# Side-chain edits to a minibinder against a phenylacetic acid degradation protein

An arginine set among glutamates marked this site on the phenylacetic acid degradation protein from Eubacteriales. It lay on a surface of strands that also carried a nonpolar patch, with a polar loop alongside. The binder was a helical minibinder of 94 residues.

Target sequence: MYNDLKSAIEFFKNDKFAASTGVEILSVETGRAVCALEISQGHVNSDGFVQGGVIFTLADSAFAVAANLGTADDCCVVTTQSNINFLSPAASGRLVAEAVCVRDGHSVSVYKVTVSDETNNPIAFATFTGYKVKK

Starting binder: DDDFDNEDVIADAVQGLKLLILDSRSRNKEFPEEERERLLRLVREAEKSRGPAKKKALKKLIRALAAAIEKNGAEKLRKRAAAIIKRARRRQRQ

The predicted pose of the binder on its target:
């Protein structure tokens, strides 16, 4: 699938939903990935706060980037379970997510994802369970 | 007063500075990648260190980041770094 940052960025261009949300890949390595996005007017609700779905999309992208590193072309990792806790509201600026592998088994992997703002204030914490499937 | 003593706070500061350096690839593209890679090596040293060595590694990272920012005139990056460090110091005082 991909084995480094440049190939991950190229591969991820085909995730049109994440791309239209504005997700950027900043780093990927075994068991870790960092993604970010700039908050825009299209991300906020009528009260000016970032929609939880935007924050979830960023976290899910970081998980997916980390979990699919080095996978075979006929395989992928799909999300089968997620839990997210929204710790502080966000309204503007930059959000950064880091996914870190908790366990990588034969068929199942578990990651934790933290989302923070540009001053390192915690915004969200999530867990993701991925299942390896053949395409 | 000015020093970090809590290892969880030290780890949090290292994490914040790591994410800042990585995010500069998008938000501060003019900042040289060679400088980012050097700073990220210092981040890795701090991440692997424990106790007093981790505190020392954090101080080294802060000094190296400040020097790289000054050398390259990266004022926006300086403001973000200062905010991260200020937040860590406030958390230390709780």
């Amino acid at each position: 699938m991909y084995n480094d940052l440049k190939s991950a960025i190229e591969f991820f261009k085909n995730d049109k939903f994440a791309a239209s949300t504005g997700v950027e890949i900043l780093s990927v390595e075994t068991g870790r990935a960092v993604c970010a996005l700039e908050i825009s007017q299209g991300h906020v609700n009528s009260d000016g706060f970032v929609q939880g779905g935007v924050i979830f999309t960023l976290a899910d992208s970081a998980f997916a980037v980390a979990a699919n590193l080095g996978t075979a072309d006929d395989c992928c990792v799909v999300t089968t379970q997620s839990n997210i806790n929204f710790l502080s509201p966000a309204a503007s600026g930059r959000l950064v997510a880091e996914a870190v592998c908790v366990r990588d088994g034969h068929s199942v992997s578990v990651y934790k994802v933290t989302v923070s703002d540009e001053t390192n204030n915690p915004i969200a914490f999530a867990t993701f369970t991925g299942y390896k499937v053949k395409k | 007063d000015d020093d970090f003593d809590n290892e969880d706070v030290i780890a949090d500061a290292v994490q914040g500075l790591k994410l800042l350096i990585l995010d500069s690839r998008s938000r501060n593209k003019e900042f040289p990648e060679e400088e980012r890679e050097r700073l990220l090596r210092l981040v890795r040293e701090a991440e692997k260190s424990r106790g007093p060595a981790k505190k020392k590694a954090l101080k080294k990272l802060i000094r190296a980041l400040a020097a790289a920012i000054e050398k390259n005139g990266a004022e926006k990056l300086r403001k973000r770094a200062a905010a991260i460090i200020k937040r860590a110091r406030r958390r230390q005082r709780q």

All structures and binding effects here were computed, and none was measured.

In the starting model, binder helix 1 lay across the strands, with Leu19 and Leu22 on the patch around target Val34. Binder Gln15 and Lys18 faced target Glu98, while binder Asp23, Ser26 and Arg27 gathered around that arginine, target Arg94. Helix 4 met the target loop from Glu118 to Asn121. Every edit was made in the binder, and each mutant was built from and compared with the incumbent, the best design at that point.

## Leu22 to Phe, Asp23 to Pro, Glu47 to Arg

This mutant's predicted grip on the target was far looser than the starting design's, and it could not be placed reliably. Leu22 had rested on target Ser27 and Val34, Asp23 had paired with target Arg94, and Glu47 had only grazed target Arg32. Proline removed a charge and may have distorted helix 1, although its effect was not isolated.

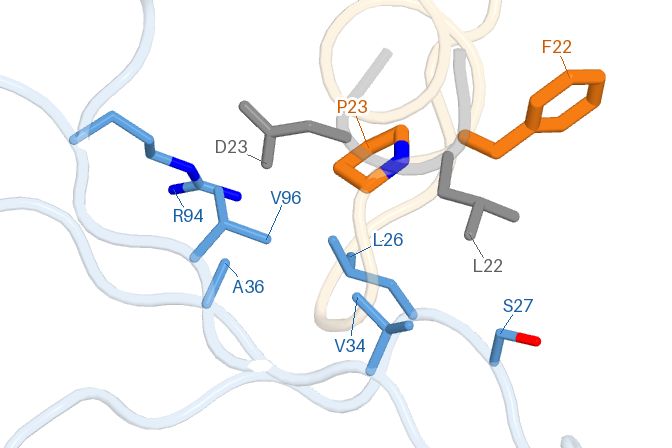
Asp23 to Pro and Leu22 to Phe overlaid on the incumbent's pose near target Val34 and Arg94, with old side chains gray, new ones orange and target residues blue. Throughout, dashed lines are the polar contacts of just the one model drawn; a bond that most other predictions lack is treated as absent in the text.

## Arg27 to Lys, Ala83 to Val

When these edits went into the binder, predicted affinity fell. Arg27 had formed a salt bridge with target Glu38 and lain against target Arg94, whereas lysine only brushed the latter. Keeping the charge without arginine's reach and flat guanidinium group may have been insufficient. Val83 still touched target Thr119, but binder Asp12 and Arg25 lost hydrogen bonds.

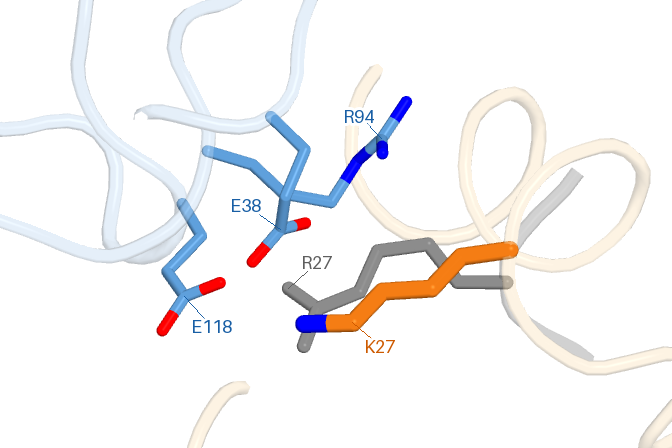
Arg27 to Lys beside target Glu38, Arg94 and Glu118.

## Asp12 to Glu, Gln15 to Phe

According to the prediction, these edits made the binder far worse at holding the target. Phe15 replaced a hydrogen bond to target Glu98 with a nonpolar ring against the carboxylate, probably a poor exchange. Glu12 kept only the backbone hydrogen bond to target Asn120, and binder Arg87 lost its bond to that residue.

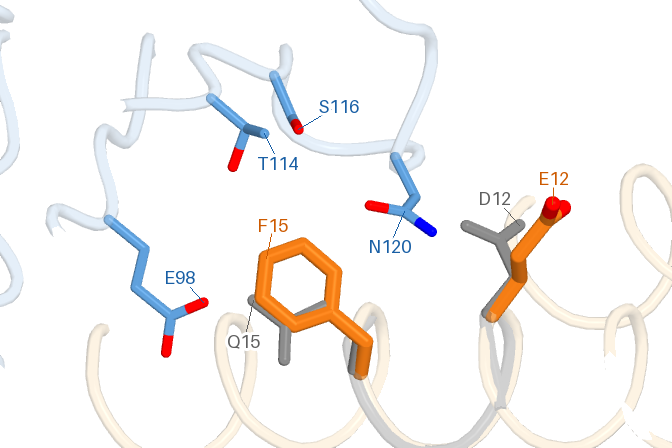
Gln15 to Phe and Asp12 to Glu near target Glu98 and Asn120.

## Lys18 to Met, Arg80 to Lys

The mutant's modelled grip was much looser than before. Met18 gave up the salt bridge to target Glu98 and found no lasting partner, while Lys80 preserved the bridge to target Glu118. That made position 18 the likelier cause, though packing by binder Leu22 and Arg87 also diminished. A new bridge from binder Arg44 to target Glu29 did not compensate.

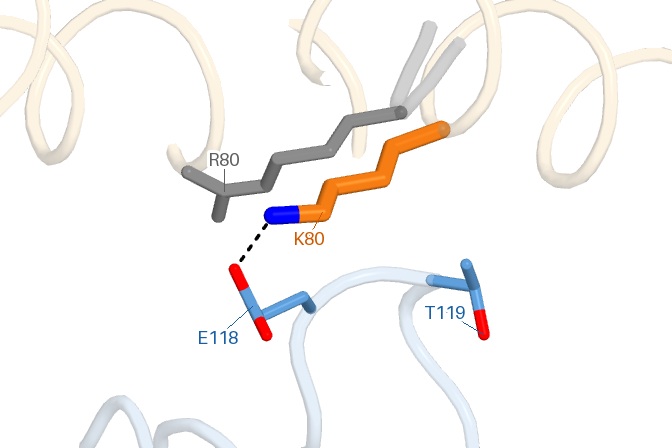
Arg80 to Lys beside target Glu118 and Thr119.

## Gln15 to Arg, Leu22 to Ile

With these edits in the binder, predicted affinity rose. Arg15 turned the hydrogen bond with target Glu98 into a salt bridge and also hydrogen bonded to target Thr114. Ile22 stayed on target Val34 while shifting from target Ser27 to Leu26, and binder Leu19 gained packing against target Glu98. The new charge pair was a plausible source of the gain, but neither edit was tested alone. Both were carried forward.

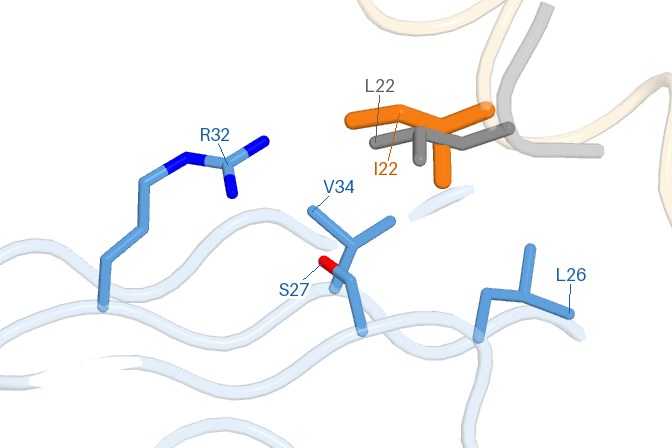
Leu22 to Ile among target Leu26, Ser27, Arg32 and Val34.

## Lys18 to Asn, Asp23 to Trp, Arg87 to Tyr

In the prediction, these edits left the binder much worse at holding the target, with no dependable binding arrangement. Lys18 and Asp23 had bridged to target Glu98 and Arg94, and Arg87 had bonded to the backbone of target Asn120. Stripping charged side chains from both contacting helices probably removed too much polar complementarity.

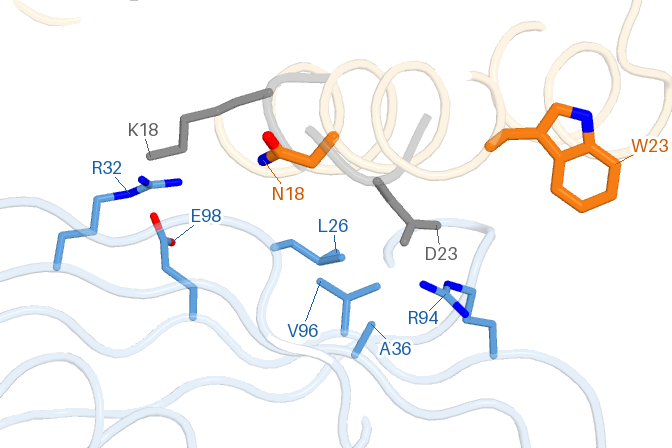
Asp23 to Trp and Lys18 to Asn overlaid on the incumbent's pose near target Arg32, Arg94 and Glu98.

## Leu19 to Gly, Arg27 to Lys

This mutant's computed grip was far looser, and its position on the target was uncertain. Leu19 had covered target Val34, Val96 and Glu98, while Arg27 had bridged to target Glu38 and Glu118. Glycine offered no side chain for packing and may have loosened the helix, with the shorter lysine possibly adding to the cost.

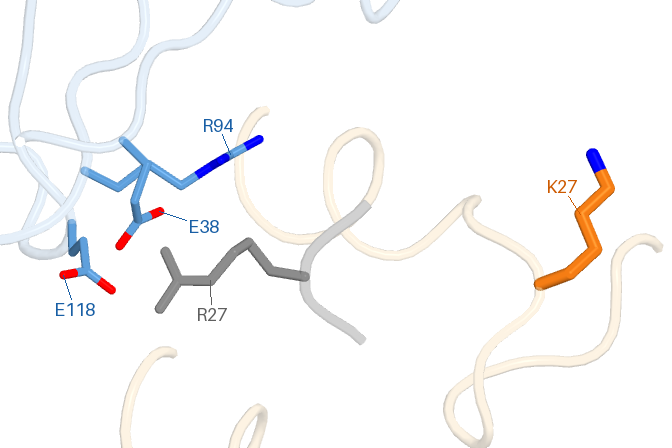
Arg27 to Lys overlaid on the incumbent's pose beside target Glu38, Arg94 and Glu118.

## Ile22 to Leu, Asp23 to Val, Arg41 to Ser

When these edits were introduced, predicted affinity fell sharply. Val23 still touched target Arg94 but could not pair with its charge, and neither Val23 nor Leu22 kept contact with target Leu26. Position 41 had no lasting contact in either form. Since leucine was the original residue at 22, the missing salt bridge was the leading suspect.

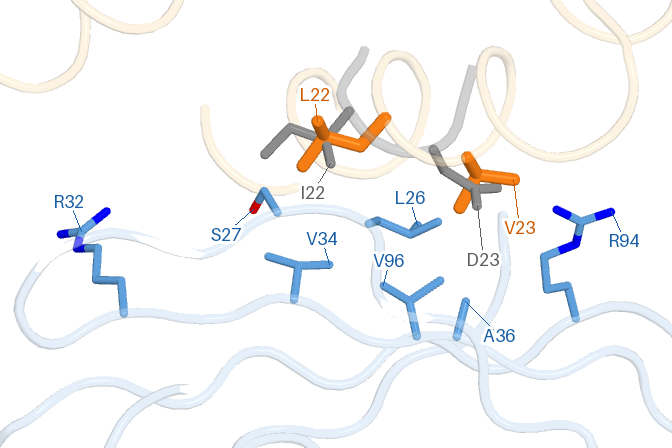
Asp23 to Val and Ile22 to Leu near target Leu26, Val34 and Arg94.

## Leu19 to Gln, Arg27 to His, Arg87 to Tyr

According to the prediction, this set made the binder far worse at holding the target, and no trustworthy complex emerged. Glutamine put a polar amide where leucine had met the target valines, a likely mismatch. The arginines that had engaged target Glu38, Glu118 and Asn120 were also gone, so the loss could not be apportioned.

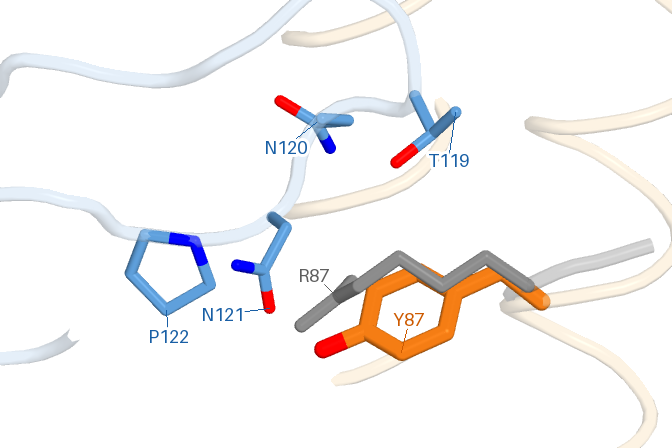
Arg87 to Tyr overlaid on the incumbent's pose along the target loop from Thr119 to Pro122.

## Ile22 to Val, Arg80 to Leu

The mutant's expected grip was looser than the incumbent's. Val22 still reached target Leu26 and Val34, though with less nonpolar surface to offer. Leu80 lay against target Glu118 without arginine's salt bridge. Either thinner packing or the missing charge could have been responsible.

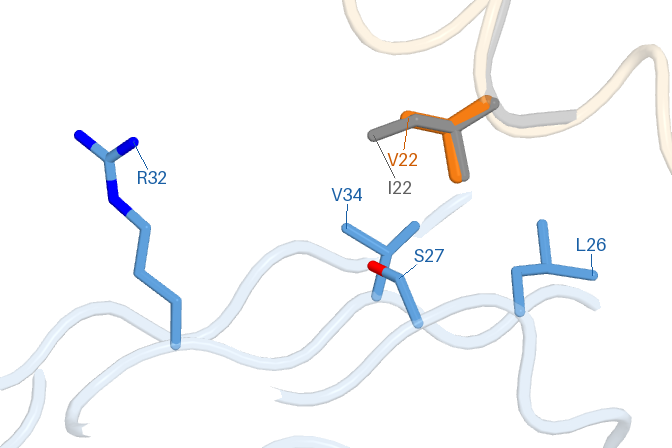
Ile22 to Val beside target Leu26 and Val34.

## Leu19 to Ala, Asp23 to Lys

Once this pair was in the binder, computed affinity dropped steeply, and the mutant had no reliable placement. Alanine was probably too short to span target Val34 and Val96 as leucine had. Lysine reversed the charge facing target Arg94, presumably turning attraction into repulsion.

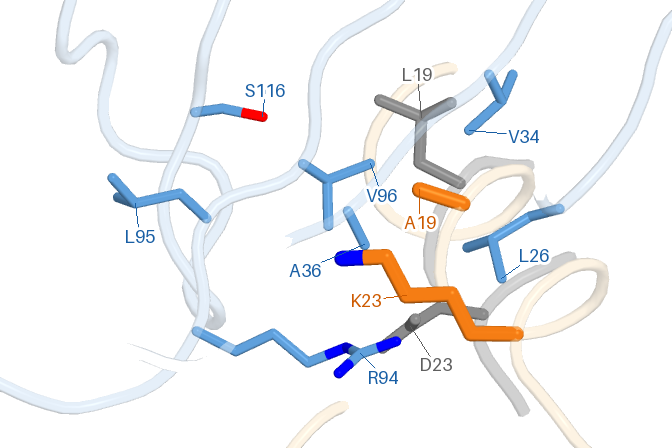
Leu19 to Ala and Asp23 to Lys overlaid on the incumbent's pose near target Val34, Arg94 and Val96.

## Asp12 to Gly, Leu19 to Ile

As modelled, these edits made the binder worse at holding the target. Ile19 retained leucine's partners, so its contacts did not explain the decline. Gly12 kept only the backbone bond to target Asn120, and binder Arg87 left that residue and bonded to target Asn121. A disturbed attachment to the loop was one plausible cause.

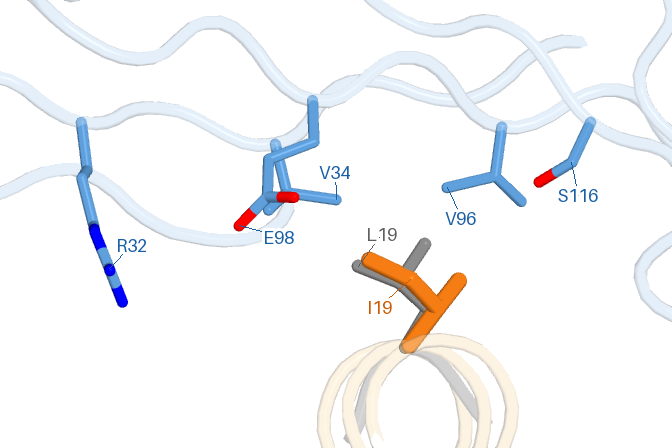
Leu19 to Ile against target Val34, Val96 and Glu98.

## Gly16 to Asp, Leu19 to Lys, Arg27 to His

This mutant's predicted grip was much looser, with no settled binding geometry. Lys19 brought a charge to the position that had covered the target valines, where burial would be costly. Asp16 added bulk and charge where glycine had skimmed target Asn120, and His27 was unlikely to reproduce arginine's salt bridges.

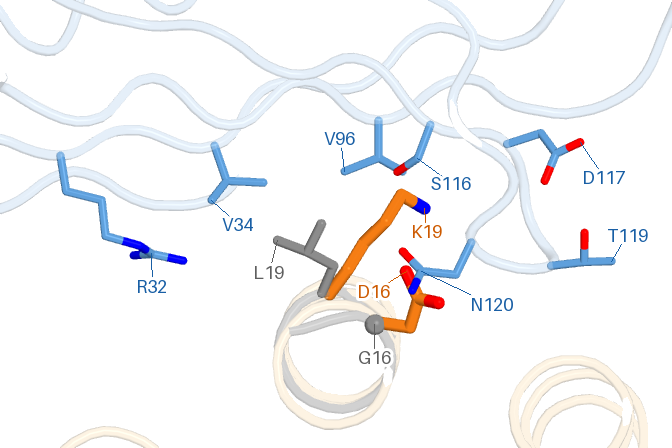
Leu19 to Lys and Gly16 to Asp overlaid on the incumbent's pose near target Val34, Val96 and Asn120.

## Lys18 to Arg, Ile22 to Leu, Ala83 to Gly

When these edits went in, predicted affinity rose. Arg18 kept the salt bridge to target Glu98, added another to target Glu29, and lay against target Arg32 despite their like charges. Its broad guanidinium group plausibly suited this mixed cluster better than lysine's amine.

Leu22 returned to target Ser27 and Val34, and Gly83 almost lost touch with target Thr119. Binder Arg80 gained a hydrogen bond to the backbone of target Glu118, while binder Arg27 lost its bridge to that glutamate. No edit could be credited separately, and all three passed into the new incumbent.

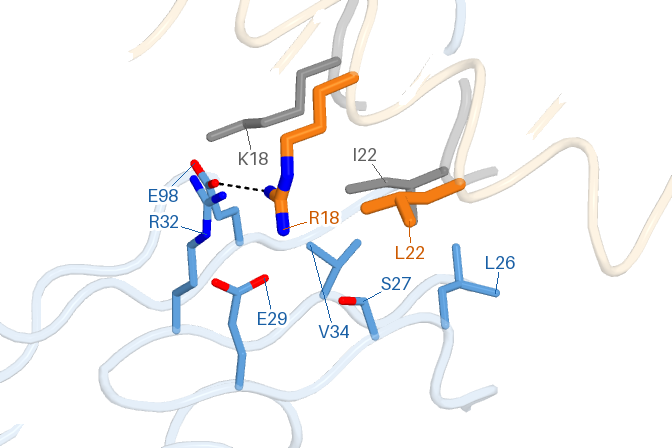
Lys18 to Arg and Ile22 to Leu near target Glu29, Arg32, Val34 and Glu98.

## Asp23 to Ile, Pro52 to Gly, Ala68 to Tyr

According to the prediction, these edits made the binder worse at holding the target. Ile23 rested on target Arg94 and Val96 but forfeited aspartate's salt bridge. Positions 52 and 68, in helix 3, made no sustained target contact before or after, so any effect from them was probably indirect.

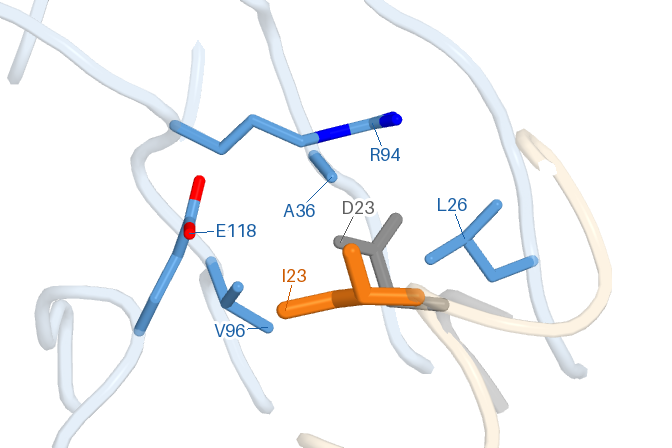
Asp23 to Ile near target Leu26, Arg94 and Val96.

## Asp23 to Ile, Ala68 to Tyr

This mutant's modelled grip was also looser, even with Pro52 retained. Ile23 touched target Leu26, Arg94, Val96 and Glu118, and made a backbone hydrogen bond with that arginine. Broader packing apparently did not replace the charge pair, although a cost from Tyr68 could not be excluded.

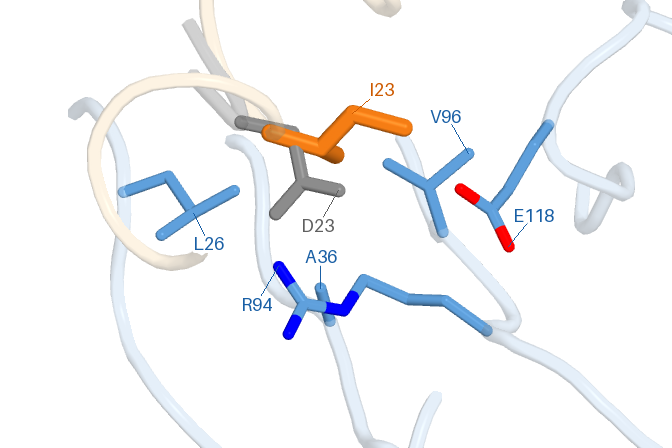
Asp23 to Ile among target Leu26, Arg94, Val96 and Glu118.

## Arg18 to His, Ser26 to Thr, Glu47 to Asp

With these edits in place, predicted affinity fell a long way. His18 hydrogen bonded to target Arg32 but lost the bridges to target Glu29 and Glu98. The shorter Asp47 dropped the bridge that Glu47 had made to target Arg32 in the incumbent. Thr26 kept its bond to target Glu24 and added one to target Arg94, suggesting that the trouble lay in the broken charge network.

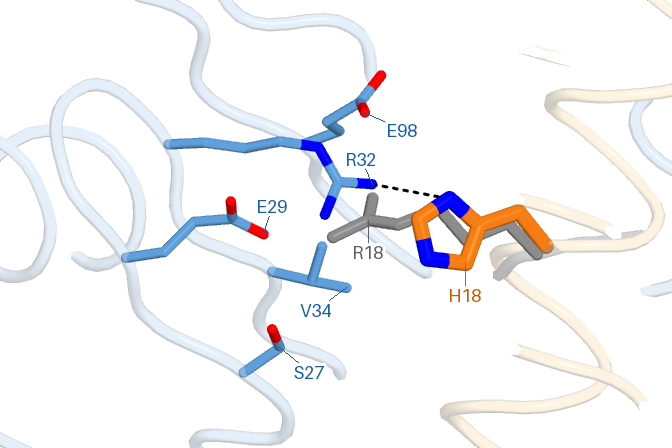
Arg18 to His beside target Glu29, Arg32 and Glu98.

## Ser26 to Val, Gly83 to Arg

In the prediction, this pair left the binder worse at holding the target. Val26 lacked the hydroxyl that had bonded to target Glu24 and made only glancing contact. Arg83 settled on target Thr119, while binder Arg80 lost its backbone bond and packing at target Glu118. Either region could have contributed.

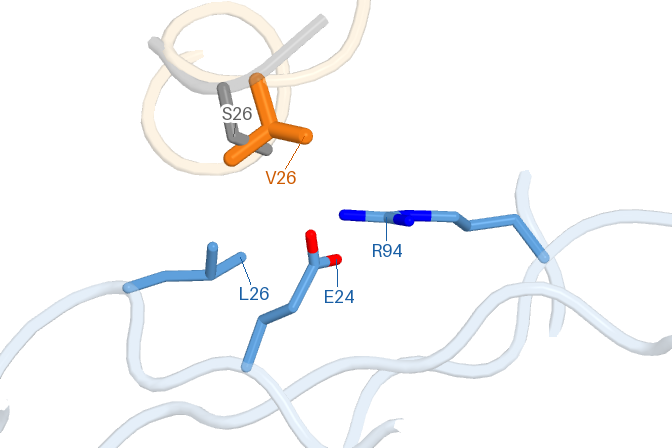
Ser26 to Val near target Glu24, Leu26 and Arg94.

## Asp23 to His, Arg25 to Ser, Arg80 to Asn

The mutant's computed grip was looser than before. His23 met target Arg94 through a hydrogen bond and packing in place of a salt bridge. Ser25 no longer reached the backbone of target Leu26, and Asn80 touched target Glu118 without bonding to its backbone. Each edit gave up a polar interaction, so the cost may have been shared.

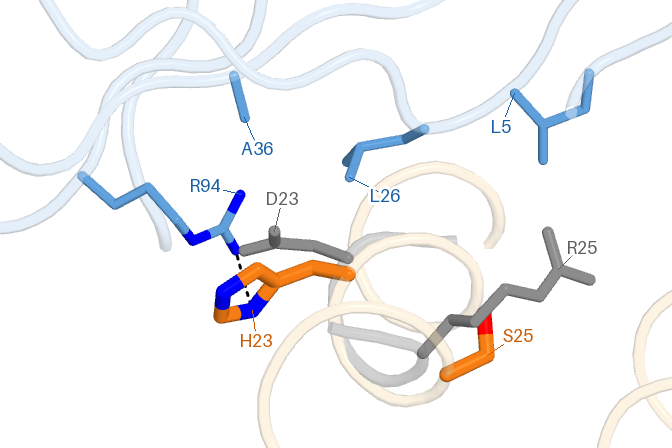
Asp23 to His and Arg25 to Ser near target Leu5, Leu26 and Arg94.

## The design with Gln15 to Arg, Lys18 to Arg and Ala83 to Gly

Best design overall: DDDFDNEDVIADAVRGLRLLILDSRSRNKEFPEEERERLLRLVREAEKSRGPAKKKALKKLIRALAAAIEKNGAEKLRKRAAGIIKRARRRQRQ

This design had a confidently modelled interface and was predicted to bind better than the start. It carried Arg15, Arg18 and Gly83, with position 22 back at its original leucine.

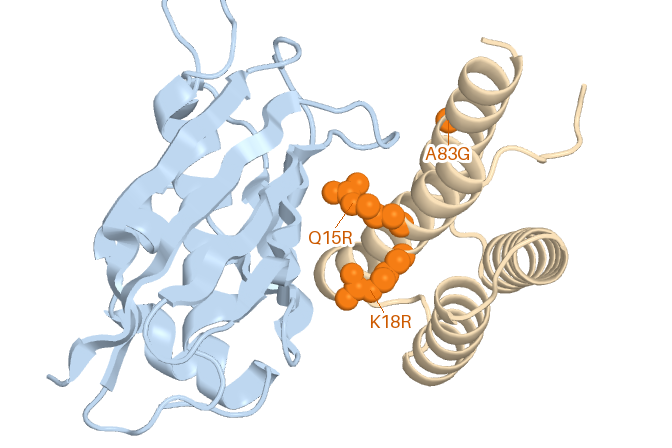
The whole final complex, target pale blue and binder pale orange, with the side chains that differ from the start as orange spheres.

## What the target favored

The predictions favored a nonpolar center on binder helix 1, flanked by matched charges. Leu19 covered target Val34 and Val96, with leucine or isoleucine serving at 22. On one side, arginines at 15 and 18 engaged target Glu98, with Arg18 also reaching target Glu29 and binder Glu47 pairing with target Arg32. On the other, binder Asp23 paired with target Arg94, supported by a hydroxyl at 26 and arginines at 25 and 27. At the target loop, the favored design used Asp12, Arg80 and Arg87 for hydrogen bonds and Ile84 for packing.

The predictions disfavored small, polar or charged replacements at 19, loss of the acid at 23, neutral residues at 18 or 80, a phenyl ring at 15, and shorter side chains at 27. Every mutant combined edits, so these preferences remained inferences. The recurring pattern was that nonpolar contact did not make up for a lost salt bridge.